Side-chain substitutions in a minibinder against an Smr domain-containing protein

The target is an Smr domain-containing protein, and the sequence used here may represent just one of its domains.

Target sequence: MKKLFFRLPPLDLHGITYAEVQQLVEDYVLENQAYLPLQIITGNSPGMKNRVTKCLKEHGFSYQIGDKYNKGYIAVLK

Starting minibinder: MSEEEIRERLLEIVREVKYILRLILYRIRRAAREEVNRRLPGASEEERAAALDRVYRPRRAVARRVWERLEEIERELQ

The predicted pose of the binder on its target:
């Protein structure tokens, strides 16, 4: 698995309701697309991961679910 | 100019248009949020999020259709 370097602090979704996730993810990735890759902390919740990846797909972002050491985040690649 | 040079130039253009489309969406979304905040100053976070989504959803739908066509062109050029 390729090592990623993140230029910006992650978007941490801890404590965020599913209703709020799309707004926060859209804001983060659209505002910061010049600084890809970006990190979104989801924890191990399949529901949270699915909502994040749906949003990324809607805007055409590619992504990677975690790395071999940590599956609790999604990297937004390009 | 060779066919390969033309293909590479077109590919660069498509990628730049994809980047610009995302920037336009960010600016549209930011402007919509400012208007929602102005019109609904006493509203809850959930009410503001719903109002923003109603304004943004048709713009996102158009952008998704355009994005999908750009990706088709990009695949043909690669």
């Amino acid at each position: 698995m390729k090592k990623l370097f993140f230029r910006l602090p992650p978007l941490d979704l801890h404590g965020i309701t599913y209703a709020e996730v799309q707004q926060l993810v859209e804001d983060y990735v659209l505002e910061n697309q010049a600084y890809l890759p970006l990190q979104i902390i989801t924890g191990n919740s399949p529901g949270m991961k699915n909502r994040v990846t749906k949003c990324l797909k809607e805007h055409g972002f590619s992504y990677q679910i975690g790395d071999k050491y940590n599956k609790g985040y999604i990297a937004v690649l390009k | 100019m060779s066919e390969e040079e033309i293909r590479e130039r077109l590919l660069e253009i498509v990628r730049e248009v994809k980047y610009i489309l995302r920037l336009i969406l960010y600016r549209i979304r930011r402007a919509a949020r400012e208007e929602v905040n102005r019109r609904l100053p006493g509203a809850s976070e959930e009410e503001r999020a719903a109002a923003l989504d109603r304004v943004y959803r048709p713009r996102r739908a158009v952008a998704r259709r355009v994005w999908e066509r750009l990706e088709e062109i990009e695949r043909e050029l690669q």

The site spans two target helices and their neighboring loops and strands. It offers acidic side chains (E20, E26, D27, E31, E58), polar ones (Q23, Q33, H59), the nonpolar L30 and F61, and accessible backbone around G60. The binder faces it with two helices.

All structures here are computed, and the effects on binding are estimates that no experiment has tested. Each candidate adds substitutions to the best design so far, initially the starting minibinder, and is compared with it.

1. Y56R/R60Q changes two residues on binder helix 2. Y56 rests against target E26 and hydrogen-bonds to H59, while R60 forms salt bridges with target E26 and E58. The pair is predicted to diminish binding. No reliable bound arrangement emerges, but an arginine at 56 apparently cannot make up for losing both the ring and the charge at 60.

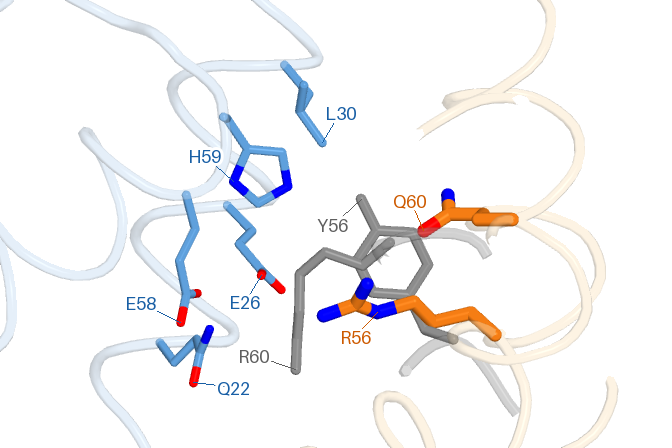
Y56R/R60Q overlaid on the earlier pose near target E26, E58 and H59, with old side chains gray, new ones orange and target residues blue. These views use one predicted model apiece and draw its polar contacts as dashes; the discussion ignores those that don't recur across predictions.

2. In R33N/L52W, the helix 1 arginine that pairs with target D27 becomes asparagine, and the helix 2 leucine against target Q23 becomes tryptophan. Predicted binding diminishes, and the binder's placement is uncertain. Asparagine cannot form a salt bridge and tryptophan may crowd its neighbors, so either could be responsible.

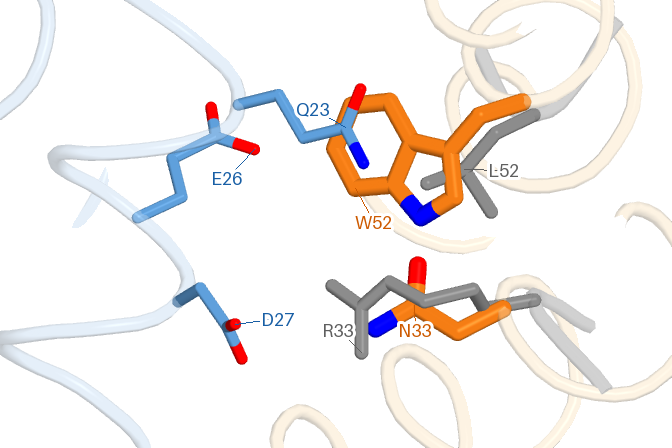
R33N/L52W beside target Q23, E26 and D27.

3. R22G/L23V alters adjacent residues on helix 1. R22 lies across target L30, Q33 and F61 and hydrogen-bonds to the G60 backbone, whereas L23 only grazes target Q33. This candidate is expected to diminish binding. Its pose is unresolved, though glycine removes the entire arginine side chain and may also loosen the helix.

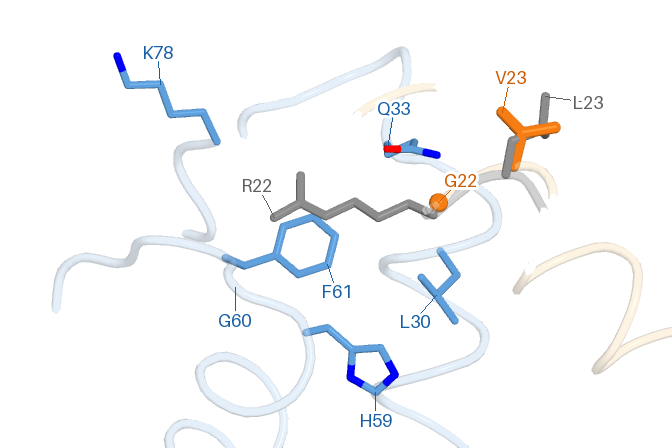
R22G/L23V overlaid on the earlier pose near target L30, Q33, G60 and F61.

4. L23T/R60L replaces the binder's lightly touching L23 along with R60, the partner of target E26 and E58. Modeled binding diminishes, with no dependable pose to inspect. A plausible reason is that leucine offers those two carboxylates neither a positive charge nor hydrogen bonds.

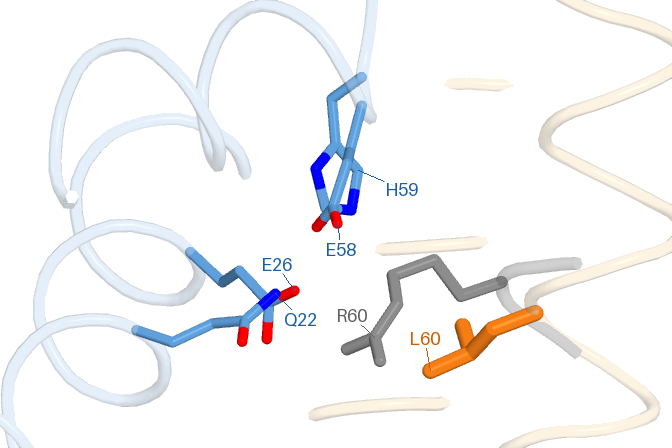
R60L overlaid on the earlier pose near target E26, E58 and H59.

5. R22G/L23E removes the arginine covering target L30, Q33 and F61 and puts an acid at the edge of target Q33. The prediction is diminished binding, and the complex is poorly defined. Candidate 3 shares the glycine, which points toward R22G, although neither candidate isolates it.

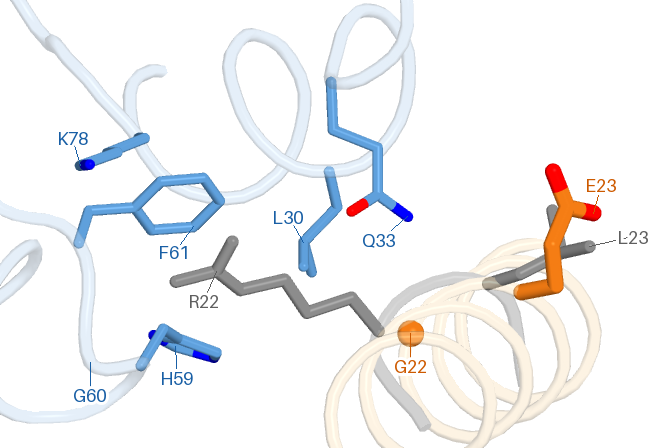
R22G/L23E overlaid on the earlier pose near target L30, Q33, G60 and F61.

6. Y19V/R64N involves both binder helices. Y19 contacts target Q33 through packing and a backbone hydrogen bond, and R64 hydrogen-bonds to the backbone of target K57. Together the substitutions are predicted to diminish binding. The new contacts cannot be assigned reliably, but both shorter side chains may fall short of the target.

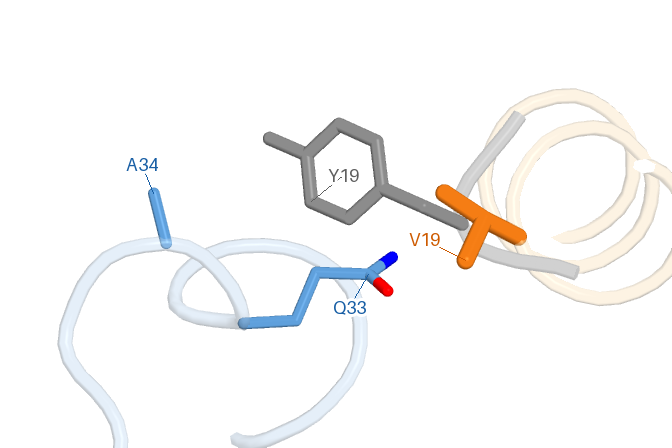
Y19V beside target Q33 and A34.

7. Y26E/E71N replaces a helix 1 tyrosine lying against target L30 and E31 and a helix 2 glutamate that skims target G60. The pair is predicted to boost binding greatly and is carried forward. Binder E26 still touches target L30, and N71 remains marginal. Binder K18 gains a hydrogen bond to the target G60 backbone and R22 gains one to target Q33, although binder D53 now sits near the like-charged target E26. Removing the bulky ring may let helix 1 settle more favorably, but the two substitutions' effects cannot be separated.

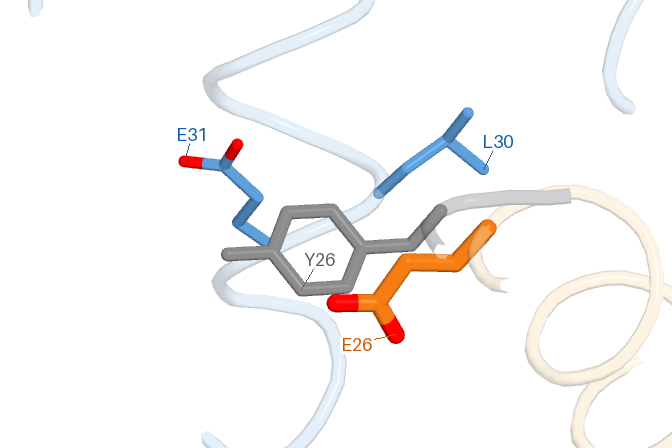
Y26E beside target L30 and E31.

8. A49R/R57E changes helix 2, where A49 just reaches target Q23 and R57 has no persistent contact. Binding is predicted to diminish, so neither is kept. R49 meets target E20 and Q23 and hydrogen-bonds to the A19 backbone, but binder K18 loses its bond to target G60, and R22 loses contacts with target L30 and H59. Those losses may outweigh the gains, and reversing the charge at 57 may be unfavorable near an acidic site.

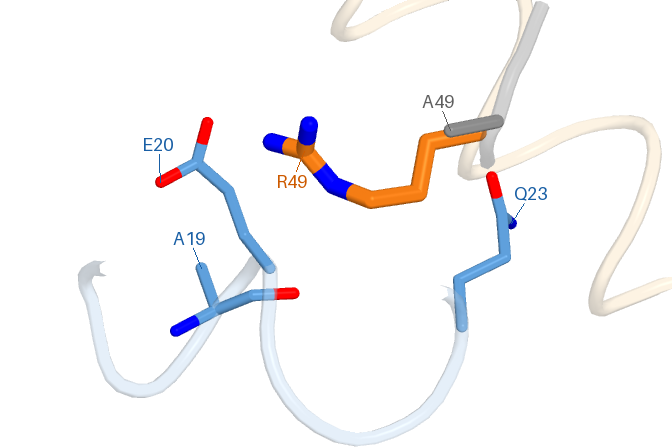
A49R beside target A19, E20 and Q23.

9. R22S/R33H exchanges two helix 1 arginines. R22 now hydrogen-bonds to target Q33 and the H59 and G60 backbone, while R33 pairs with target D27. Predicted binding diminishes sharply, leaving no trustworthy pose. Serine is probably too short to span that network, and histidine, mostly uncharged at neutral pH, is a poor salt-bridge partner.

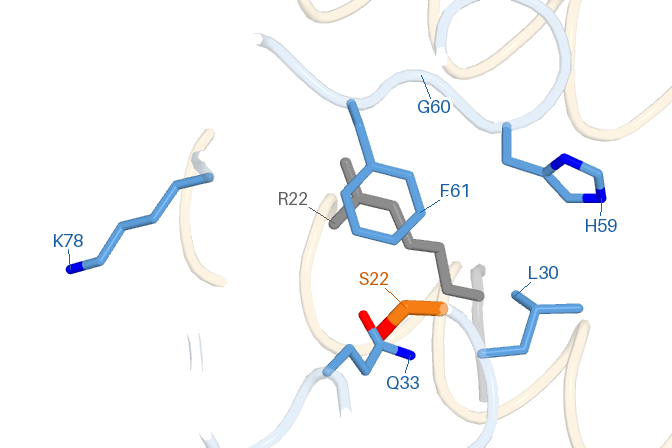
R22S overlaid on the earlier pose near target L30, Q33, H59, G60 and F61.

10. K18Q/W67R acts on two residues facing target G60. K18, on helix 1, bonds to its backbone, while W67, on helix 2, covers target H59 and G60 and bonds to the E58 backbone. The combination is expected to diminish binding. R67 keeps similar contacts and adds a hydrogen bond, but Q18 disengages, and binder Y19 and R22 lose packing against target Q33. A looser fit along helix 1 may be the cost.

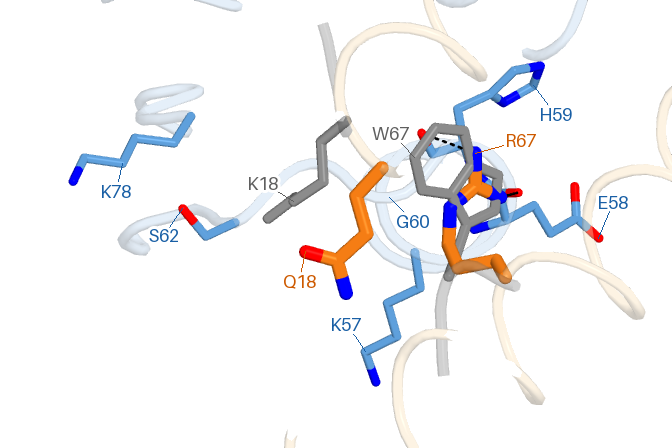
K18Q/W67R beside target E58, H59 and G60.

11. A49R/A63L enlarges two helix 2 alanines, the first brushing target Q23 and the second lacking any steady contact. A large boost in binding is predicted, making this the best design so far. R49 lies along target A19, E20 and Q23 and hydrogen-bonds to the A19 backbone, while L63 stays off the target. Arginine's reach and charge plausibly suit this patch, and leucine might support the binder's own fold. Since candidate 8 also carries A49R, the accompanying substitution matters.

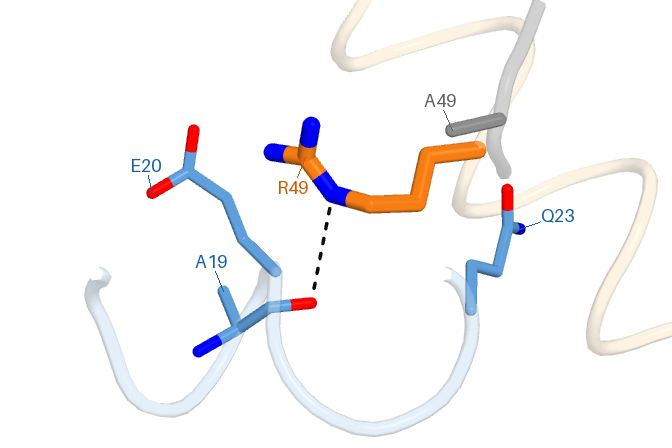
A49R beside target A19, E20 and Q23.

12. L25R/R49E puts a charge on the helix 1 position touching target H59 and reverses the one beside target A19, E20 and Q23. This is predicted to diminish binding severely, and the binder cannot be placed with confidence. E49 may be repelled by target E20, and a charged residue may fit poorly where leucine sat.

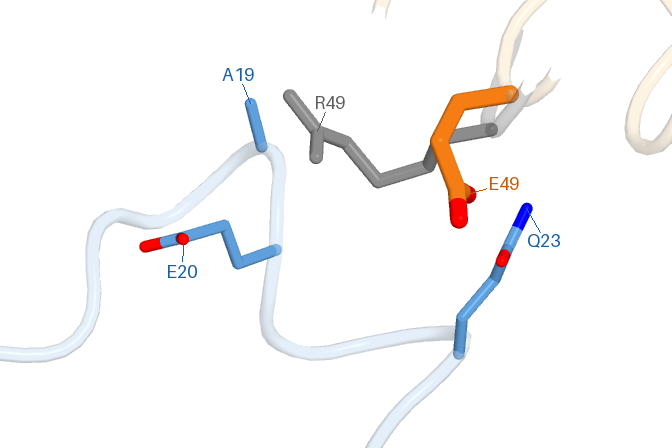
R49E overlaid on the earlier pose near target A19, E20 and Q23.

13. L25E/R60Q replaces the same leucine by target H59, plus the arginine bridging target E26 and E58. Computed binding is greatly diminished. The binder adopts a different pose, with E25 against target P9 and Q60 touching target L8 and Y35 and hydrogen-bonding to N32. These contacts probably reflect the loss of the original anchoring more than any useful gain.

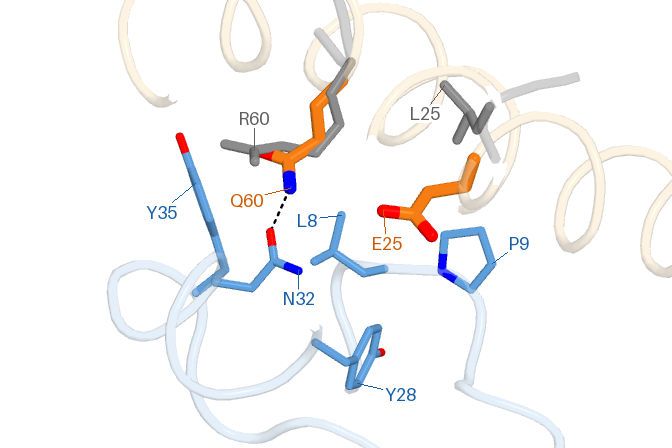
L25E/R60Q near target L8, P9, N32 and Y35, with the old binder overlaid on the new pose.

14. R9E/W67F changes a helix 1 arginine with no lasting target contact and the tryptophan that covers target H59 and G60 and bonds to the E58 backbone. The pair is predicted to boost binding, and both are retained. F67 preserves the packing without the hydrogen bond, while binder R15, Y19 and R22 gain contacts with target K78, A34 and L30, respectively. The smaller ring may allow a closer fit, though an indirect contribution from R9E is possible.

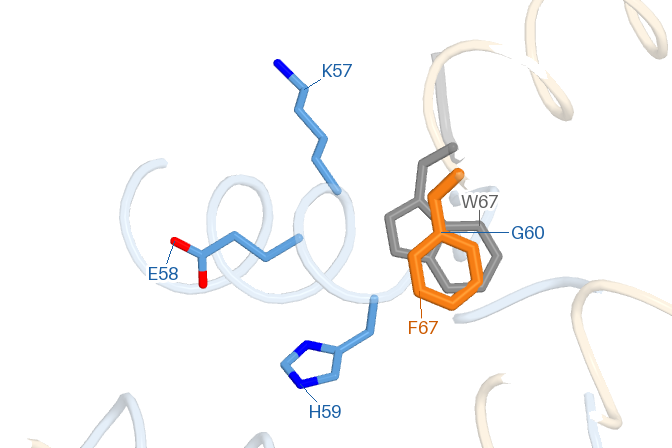
W67F beside target E58, H59 and G60.

15. Y19R/L52V replaces the tyrosine resting on target Q33 and A34 and the leucine against target Q23. Modeled binding diminishes. R19 keeps the backbone hydrogen bond with target Q33 but loses the packing, and V52 no longer holds a contact. This suggests that side-chain shape and reach count even against polar glutamines.

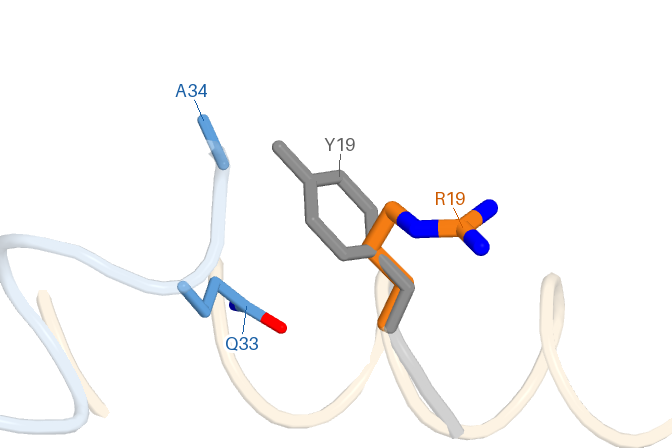
Y19R beside target Q33 and A34.

16. In Y56Q/E74K, the helix 2 tyrosine contacting target E26 and H59 changes along with a glutamate at the fringe of target S62 and K78. Binding is expected to diminish substantially. K74 gains a hydrogen bond to target S62, but Q56 loses both of the tyrosine's contacts, and binder R60 no longer rests on target H59. A peripheral bond seems to be poor compensation for disturbing this central cluster.

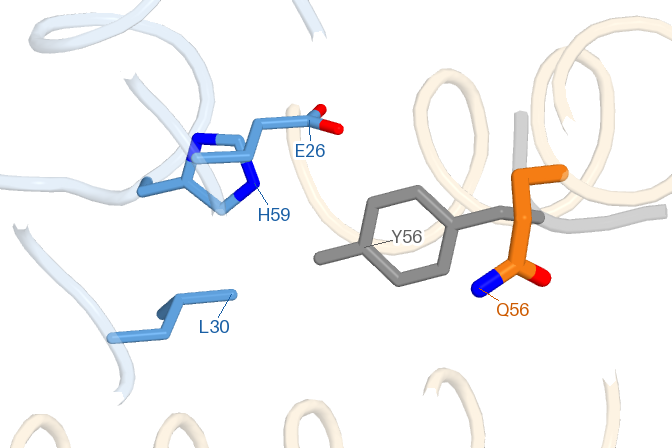
Y56Q beside target E26, L30 and H59.

17. E26M/N71D alters the binder glutamate against target L30 and the asparagine skimming target G60. Predicted binding is essentially unchanged, so the best design so far stands. M26 touches target L30 and E31, and binder R30 gains a salt bridge to that glutamate, while R22 loses its bond to the target H59 backbone. These changes may offset each other, and binder position 26 does not appear to require a negative charge.

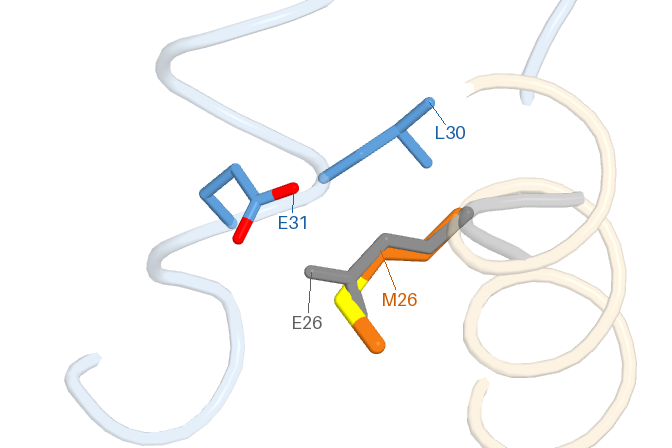
Binder substitution E26M beside target L30 and E31.

18. R22P/E74D replaces the arginine nestled among target L30, Q33, H59, G60 and F61 and shortens the glutamate near target S62 and K78. The candidate is predicted to diminish binding strongly and yields no reliable pose. Proline is the likelier cause, since it removes the arginine's contacts and tends to disrupt a helix.

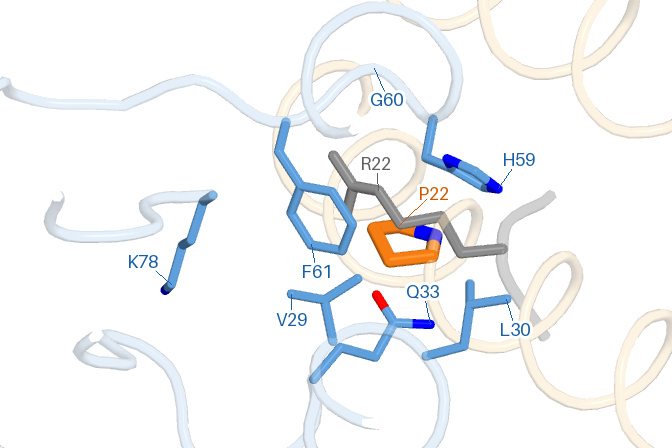
R22P overlaid on the earlier pose near target L30, Q33, H59, G60 and F61.

The best design overall is candidate 14, which carries R9E/Y26E/A49R/A63L/W67F/E71N. Its interface is modeled with confidence, and it is predicted to bind far better than the starting minibinder.

Final sequence: MSEEEIREELLEIVREVKYILRLILERIRRAAREEVNRRLPGASEEERRAALDRVYRPRRAVLRRVFERLNEIERELQ

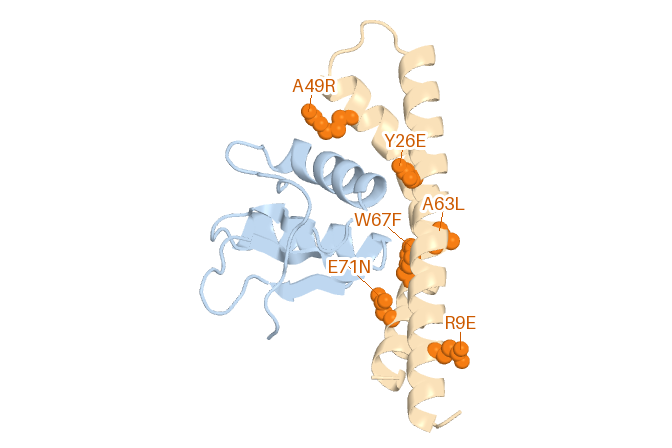
The whole final complex, with the target pale blue, the binder pale orange and side chains that differ from the start as orange spheres.

For this target, the predictions favor a binder that meets the acidic surface with arginines: R29 at target E26 and D27, R33 at target D27, and R60 at target E26 and E58. Binder R49 extends the interface to target E20 and Q23, though its benefit depends on the accompanying substitution. Arginine is also favored at binder position 22, where its long chain lies against target L30 and F61 and it hydrogen-bonds to target Q33 and the H59 and G60 backbone. Binder K18 adds another bond to that backbone.

Around these charges, the models favor closely fitting rings and nonpolar side chains: Y19 on target Q33 and A34, L52 on target Q23, Y56 at target E26 and H59, and F67 over target H59 and G60. Binder position 26 appears to suit a flexible side chain, either glutamate or methionine, better than tyrosine. Because the substitutions come in pairs, each of these preferences is an inference.

The predictions argue against small or helix-breaking residues at binder position 22, charges at 25, an acid at 49, and giving up the tyrosines at 19 and 56 or the salt bridges at 33 and 60. They also favor judging the interface as a whole, since an added contact can come with larger losses elsewhere.